The target is a DUF7674 domain-containing protein from Deminuibacter soli, possibly just one domain of it. Its binding site is mostly helical and is met by two helices of a 70-residue minibinder.

Target sequence: MNQYEVPALLADELPAIGAELKMVKSFGNVLGSVRIFTEYTNKMVAIHQLEMVKHCMCLAEQLYVKGNNLTRNAIENVFVYAISSMRCCCSKGEWQHIQSQMPVTLHSLYVQQVLKSGL

Starting binder: MEEIIRLLEELRKALKKGESSDELIKLIRKLIREIEKEFKKSKNKEEKELFLDFLERFKDYLKRKKKQNN

The predicted pose of the binder on its target:
């Protein structure tokens, strides 16, 4: 998956941010696309749209697994880094549900980030 | 903690390479054991709760992988 396919996938899967993502699509702006995607995911957590949060976690996994180094770095350093903030917005039960829906690669990145930050 | 981080890196590498389910199961088992060691050592309630959450999710991954193996 190249840098132009990242904003295209996100726009197709997340219509609510499609217009904003299309503005960056022609430049292949992976970092900008991941920031828009992360902000959207944060909003969905804040309004308790847990099915959309699950969808966003699956998209983040897909981008990390199928993406190039630029995309993997953006997911790790922007999306995964923001997961601690997502956790703070959740009840314990909500977070247990969200974490249970995290795909394995994304979850491993989250765990590593938590442990490196010094619990 | 260093061993847990090393195992997490190993797990991601194995997933990327498409390693066998047996290899993935081995890595996840080692990871669970190391997290359980840190859980037992911890004196901080918040830290223990985080380790329990991690263990619950990795144990679920393990169950799913064993099921796929038949």
């Amino acid at each position: 998956m190249n840098q132009y396919e990242v904003p295209a996938l996100l726009a197709d899967e997340l219509p609510a941010i499609g217009a904003e993502l299309k503005m960056v699509k022609s430049f292949g702006n992976v970092l900008g696309s991941v920031r828009i995607f992360t902000e959207y995911t944060n909003k969905m957590v804040a309004i308790h749209q847990l099915e959309m949060v699950k969808h966003c976690m699956c998209l983040a996994e897909q981008l990390y697994v199928k993406g190039n180094n630029l995309t993997r770095n953006a997911i790790e350093n922007v999306f995964v880094y923001a997961i601690s903030s997502m956790r703070c917005c959740c009840s314990k039960g909500e977070w247990q549900h969200i974490q249970s829906q995290m795909p394995v690669t994304l979850h491993s990145l989250y765990v590593q980030q938590v442990l490196k930050s010094g619990l | 903690m260093e061993e847990i981080i090393r195992l997490l890196e190993e797990l991601r590498k194995a997933l990327k390479k498409g390693e066998s389910s047996d290899e993935l199961i081995k890595l996840i088992r080692k990871l669970i054991r190391e997290i359980e060691k840190e859980f037992k050592k911890s004196k901080n309630k918040e830290e223990k709760e985080l380790f329990l959450d991690f263990l619950e999710r990795f144990k679920d991954y393990l169950k799913r992988k064993k099921k796929q193996n038949n």

The site runs along target V104 to L119, with a more polar flank around R87 and Q99. All structures and changes in binding described here are computed predictions rather than measurements. Each mutant is compared with the reference, the best binder so far, and its swaps are kept only if it becomes the new reference.

Q: What does M1R do at the binder's N-terminus?

A: It is predicted to diminish binding. Methionine rests against target L115, whereas arginine lies against L119, so hydrophobic cover for L115 may matter.

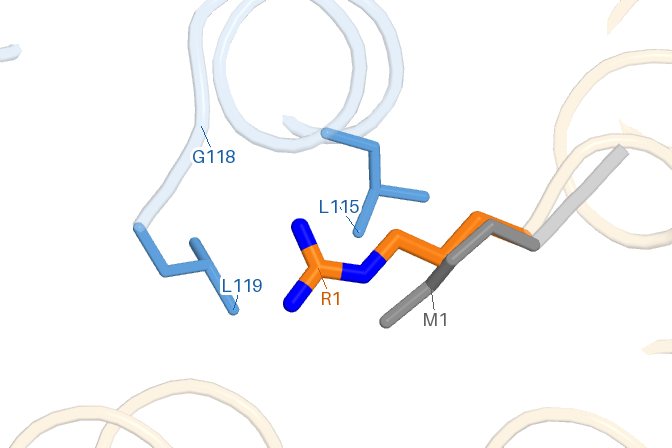
M1R, with the old side chain gray, the new one orange, and target L115, G118 and L119 blue. Dashes in these pictures mark polar contacts in a single prediction; the text counts only contacts that most of the models share.

Q: How does L24I, in binder helix 2, fare?

A: Predicted affinity is about the same. Neither side chain makes lasting contact with the target.

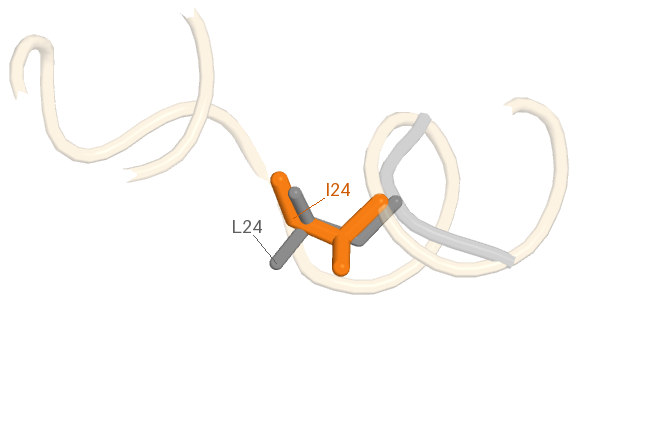
L24I, with no target residue near enough to draw.

Q: What follows from R12N in helix 1?

A: Predicted affinity is much lower. Arginine stretches along target T105, S108 and L109 and hydrogen-bonds to S108 and Q112. Asparagine keeps only a bond to S108, probably being too short to reach the rest.

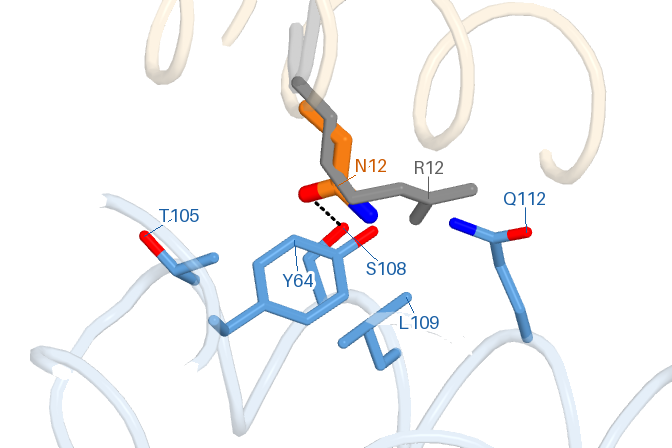
R12N near target T105, S108, L109 and Q112.

Q: And E47M, in helix 3?

A: This mutant is expected to be a much weaker binder. Glutamate touches target L119, while methionine meets V114, L115 and G118. The whole binder shifts, and its L8 leaves target S108, so the new contacts may come at the expense of the overall fit.

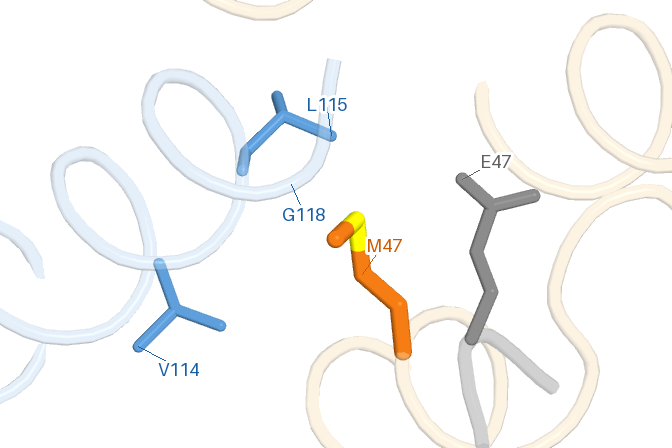
E47M near target V114, L115 and G118, with the old binder laid onto the new pose.

Q: Does E49D, in helix 3, change anything?

A: It scores about level with the reference. Aspartate is shorter but keeps the negative charge and the salt bridge to target K92.

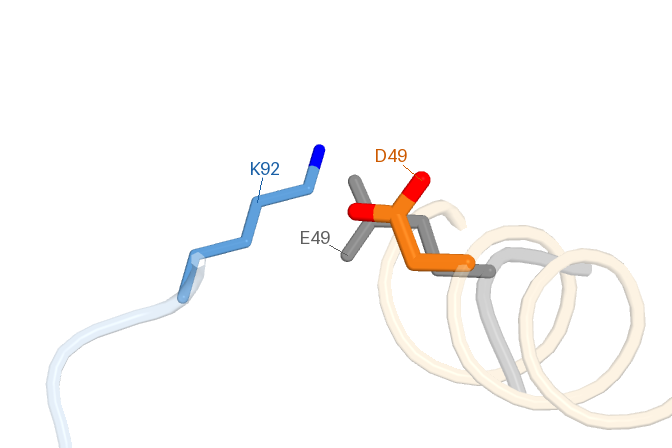
E49D beside target K92.

Q: What happens with L8A in helix 1?

A: It is predicted to diminish binding sharply. Leucine nestles among target S108, V111 and Q112, whereas alanine only grazes S108. Its lone methyl group likely leaves a gap in the interface.

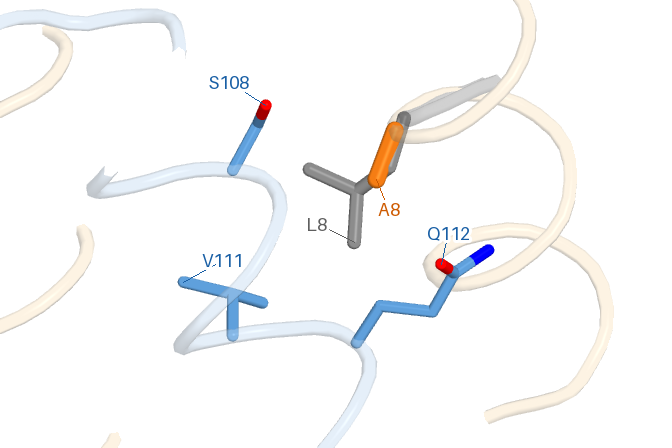
L8A facing target S108, V111 and Q112.

Q: How does the helix 3 mutant L50I/F54H/Y61D compare?

A: It scores below the reference. Binder position 50 moves from target R87 to L119, and histidine at 54 keeps target V111 but loses V114. Tyrosine at 61 lay against target P103, V104 and H107 and hydrogen-bonded to the backbone of M102 to V104; aspartate merely brushes V104. Losing that ring is a plausible cost, though no swap is tested alone.

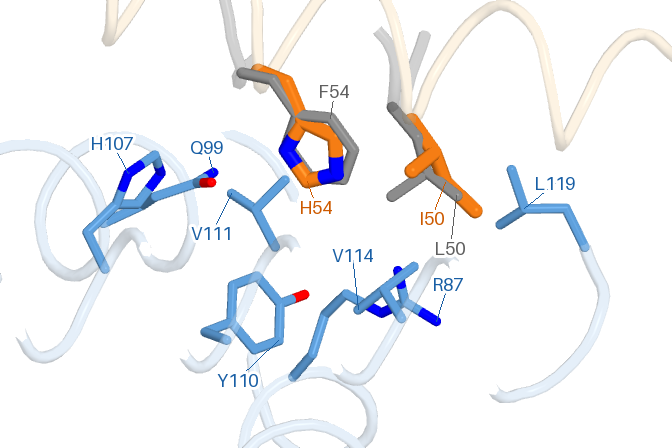
F54H and L50I near target R87, V111, V114 and L119.

Q: What about L8A/L50E/Y61W, spanning helices 1 and 3?

A: Predicted affinity is far lower. Glutamate at 50 turns a simple contact with target R87 into a salt bridge and hydrogen-bonds to Y110. However, tryptophan at 61 keeps only target V104, and alanine at 8 again hardly reaches the target. Since L8A alone causes a large drop, it could mask any benefit from the salt bridge.

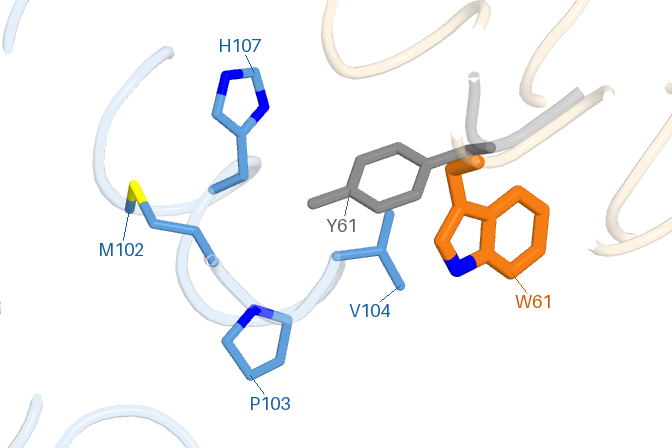
Y61W beside target M102, P103, V104 and H107.

Q: Where does L15M, in helix 1, land?

A: It scores below the reference. Both side chains touch target V104, so the contacts do not explain the difference.

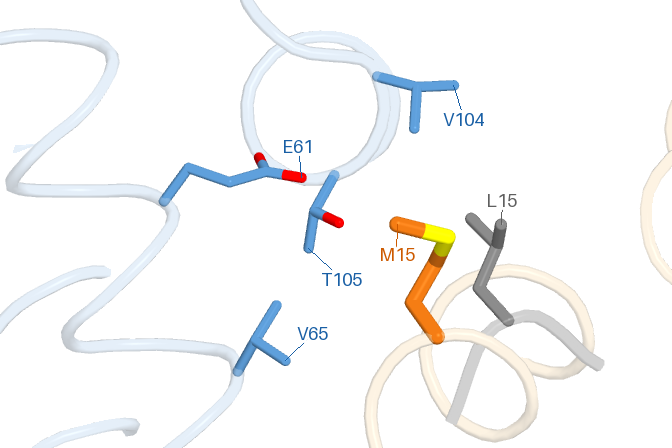
L15M near target E61, V65, V104 and T105.

Q: What is the effect of F54M in helix 3?

A: Predicted binding is essentially unchanged. Methionine loses target V114 but stays on V111, suggesting that a flexible hydrophobic chain can stand in for the ring.

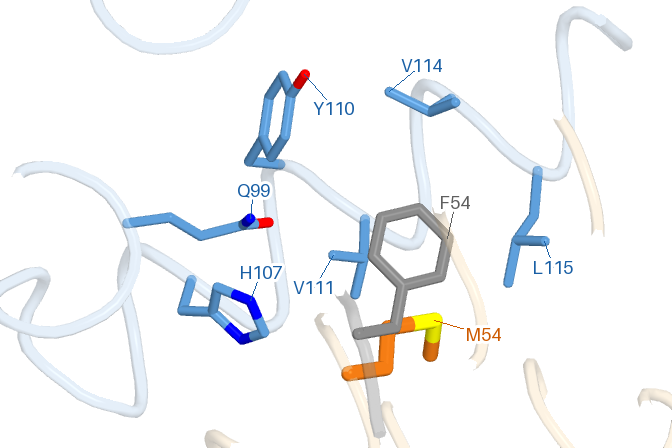
F54M near target Y110, V111, V114 and L115.

Q: How does K30L/D53E/R57T, across helices 2 and 3, perform?

A: It is predicted to boost binding and becomes the reference. Aspartate at 53 only skimmed target W95, Q96 and Q99; glutamate, one carbon longer, forms a salt bridge with R87 and a hydrogen bond to W95. Threonine at 57 gives up arginine's bonds to the target backbone and sits against Q99 and H107. Binder position 30 has no stable contact either way. The salt bridge may drive the gain, but the swaps cannot be credited separately.

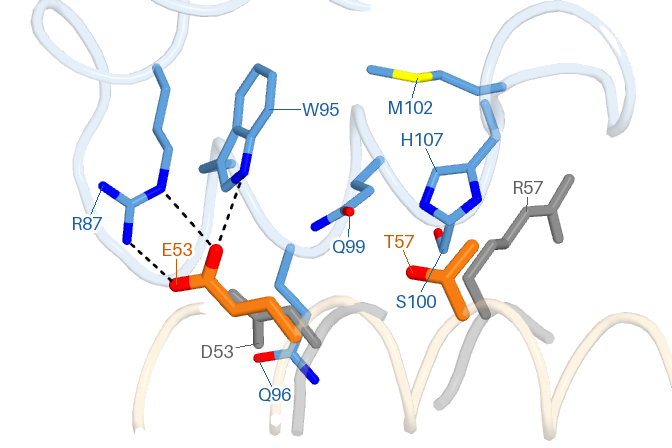
R57T and D53E near target R87, W95, Q99 and H107.

Q: What comes of E9M/R12K/Y61F, in helices 1 and 3?

A: It is expected to be a far weaker binder. Lysine at 12 pairs with target E76 and retains L109, but loses arginine's hydrogen bonds to S108 and Q112. Binder position 9 still just grazes target Q112, and position 61 still touches target V104. As with R12N, losing the arginine may be costly, though the other swaps could contribute.

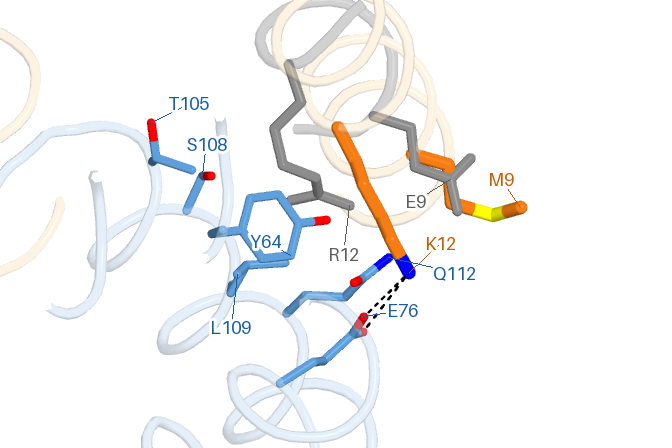
R12K and E9M near target E76, S108, L109 and Q112.

Q: And I5N/E53N/Y61E, in the same helices?

A: Predicted affinity is lower. Asparagine at 5 scarcely reaches target Q112, L115 and K116, which isoleucine covered. Neutral asparagine at 53 loses the links to target R87 and W95, while glutamate at 61 stays on target V104. Lost packing and lost charge pairing could both play a part.

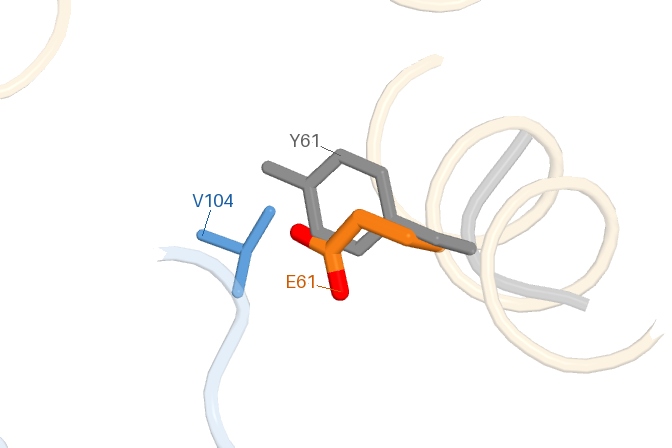
Y61E beside target V104.

Q: What does the charge reversal E47K do in helix 3?

A: It scores about the same as the reference. Lysine leans on target L119, which glutamate only brushes in the reference. The sign of the charge seems unimportant here.

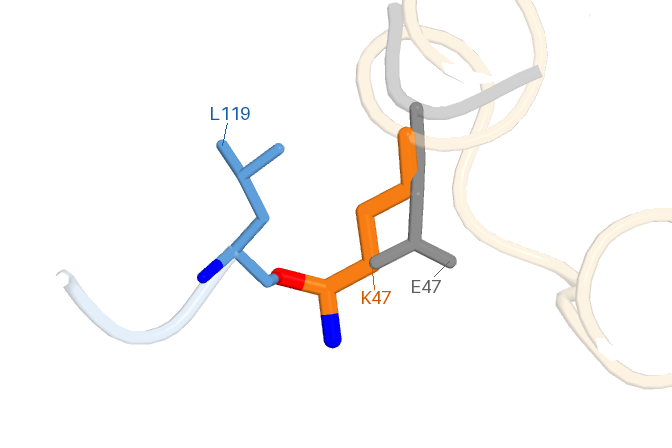
E47K beside target L119.

Q: How does L8A/E53D/F54Y, in helices 1 and 3, turn out?

A: It scores far below the reference. The mutant cannot be placed reliably on the target, so its contacts are unknown. The replaced residues engaged target R87, V111 and other parts of the site, and L8A is a likely contributor given its effect alone.

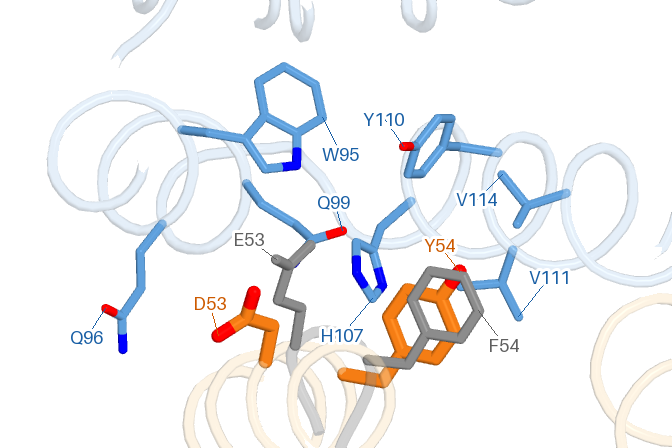
F54Y and E53D with target W95, Y110, V111 and V114.

Q: What about K65A, late in helix 3?

A: Predicted affinity is higher, and this mutant becomes the reference. Neither lysine nor alanine holds a contact with the target, so contacts do not explain the gain. Alanine's preference for helices is one possible reason.

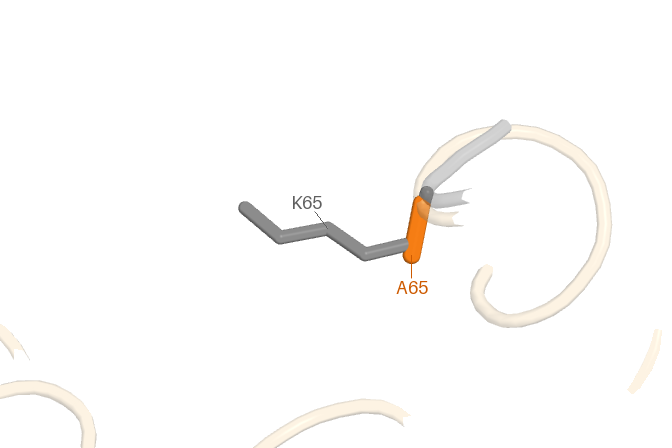
K65A, with no target residue near enough to draw.

Q: What results from M1L/E47F/E53Y, at the N-terminus and in helix 3?

A: It is predicted to diminish binding greatly. Binder position 1 moves from target L115 to L119, as in M1R. Phenylalanine at 47 touches target G118 as well as L119, and tyrosine at 53 trades the salt bridge with target R87 for contact with W95 and Q96. Any of these could contribute.

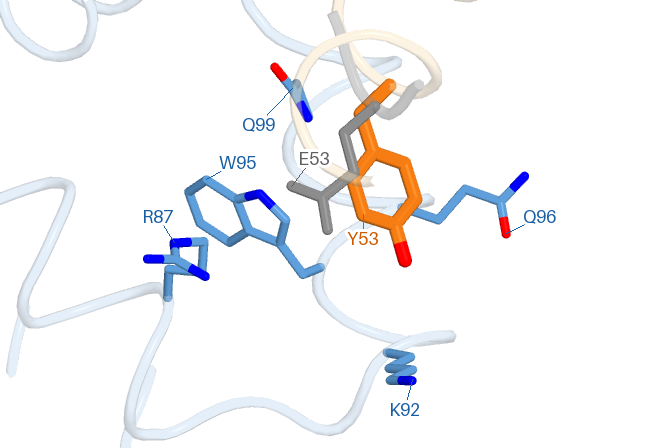
E53Y near target R87, W95 and Q96.

The best design overall carries K30L/D53E/R57T/K65A. It is expected to be a stronger binder than the starting design, and its interface is modelled with confidence.

Final binder: MEEIIRLLEELRKALKKGESSDELIKLIRLLIREIEKEFKKSKNKEEKELFLEFLETFKDYLKRAKKQNN

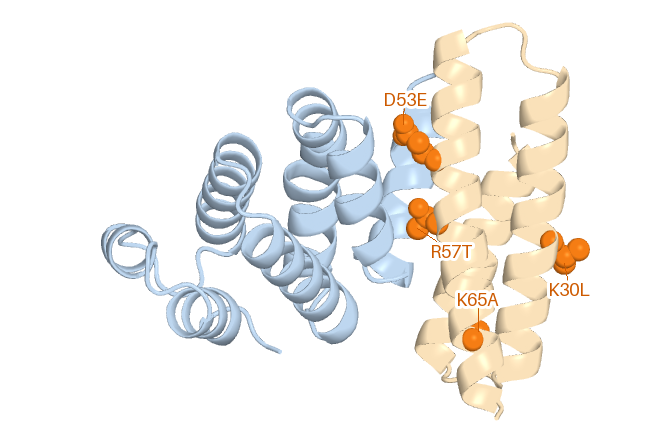
The final complex, with the target pale blue, the binder pale orange and the changed side chains as orange spheres.

On binder helix 1, the predictions favor leucine at 8 to fill the space beside target V111, and arginine at 12 to hydrogen-bond with target S108 and Q112. They also prefer leucine to methionine at 15, against target V104, and methionine at 1, which joins binder I4 and I5 over target L115.

On helix 3, they favor glutamate at 53 to reach target R87, threonine at 57, and tyrosine at 61 by target P103 and V104, though that evidence comes from combined swaps. Position 54 accepts phenylalanine or methionine against target V111, and alanine is preferred at 65, outside the contact surface.

The predictions argue against shortening binder L8 or R12, and against hydrophobic residues at 47, where either charge is tolerated. Added contacts alone do not ensure higher predicted affinity, especially when they displace existing ones.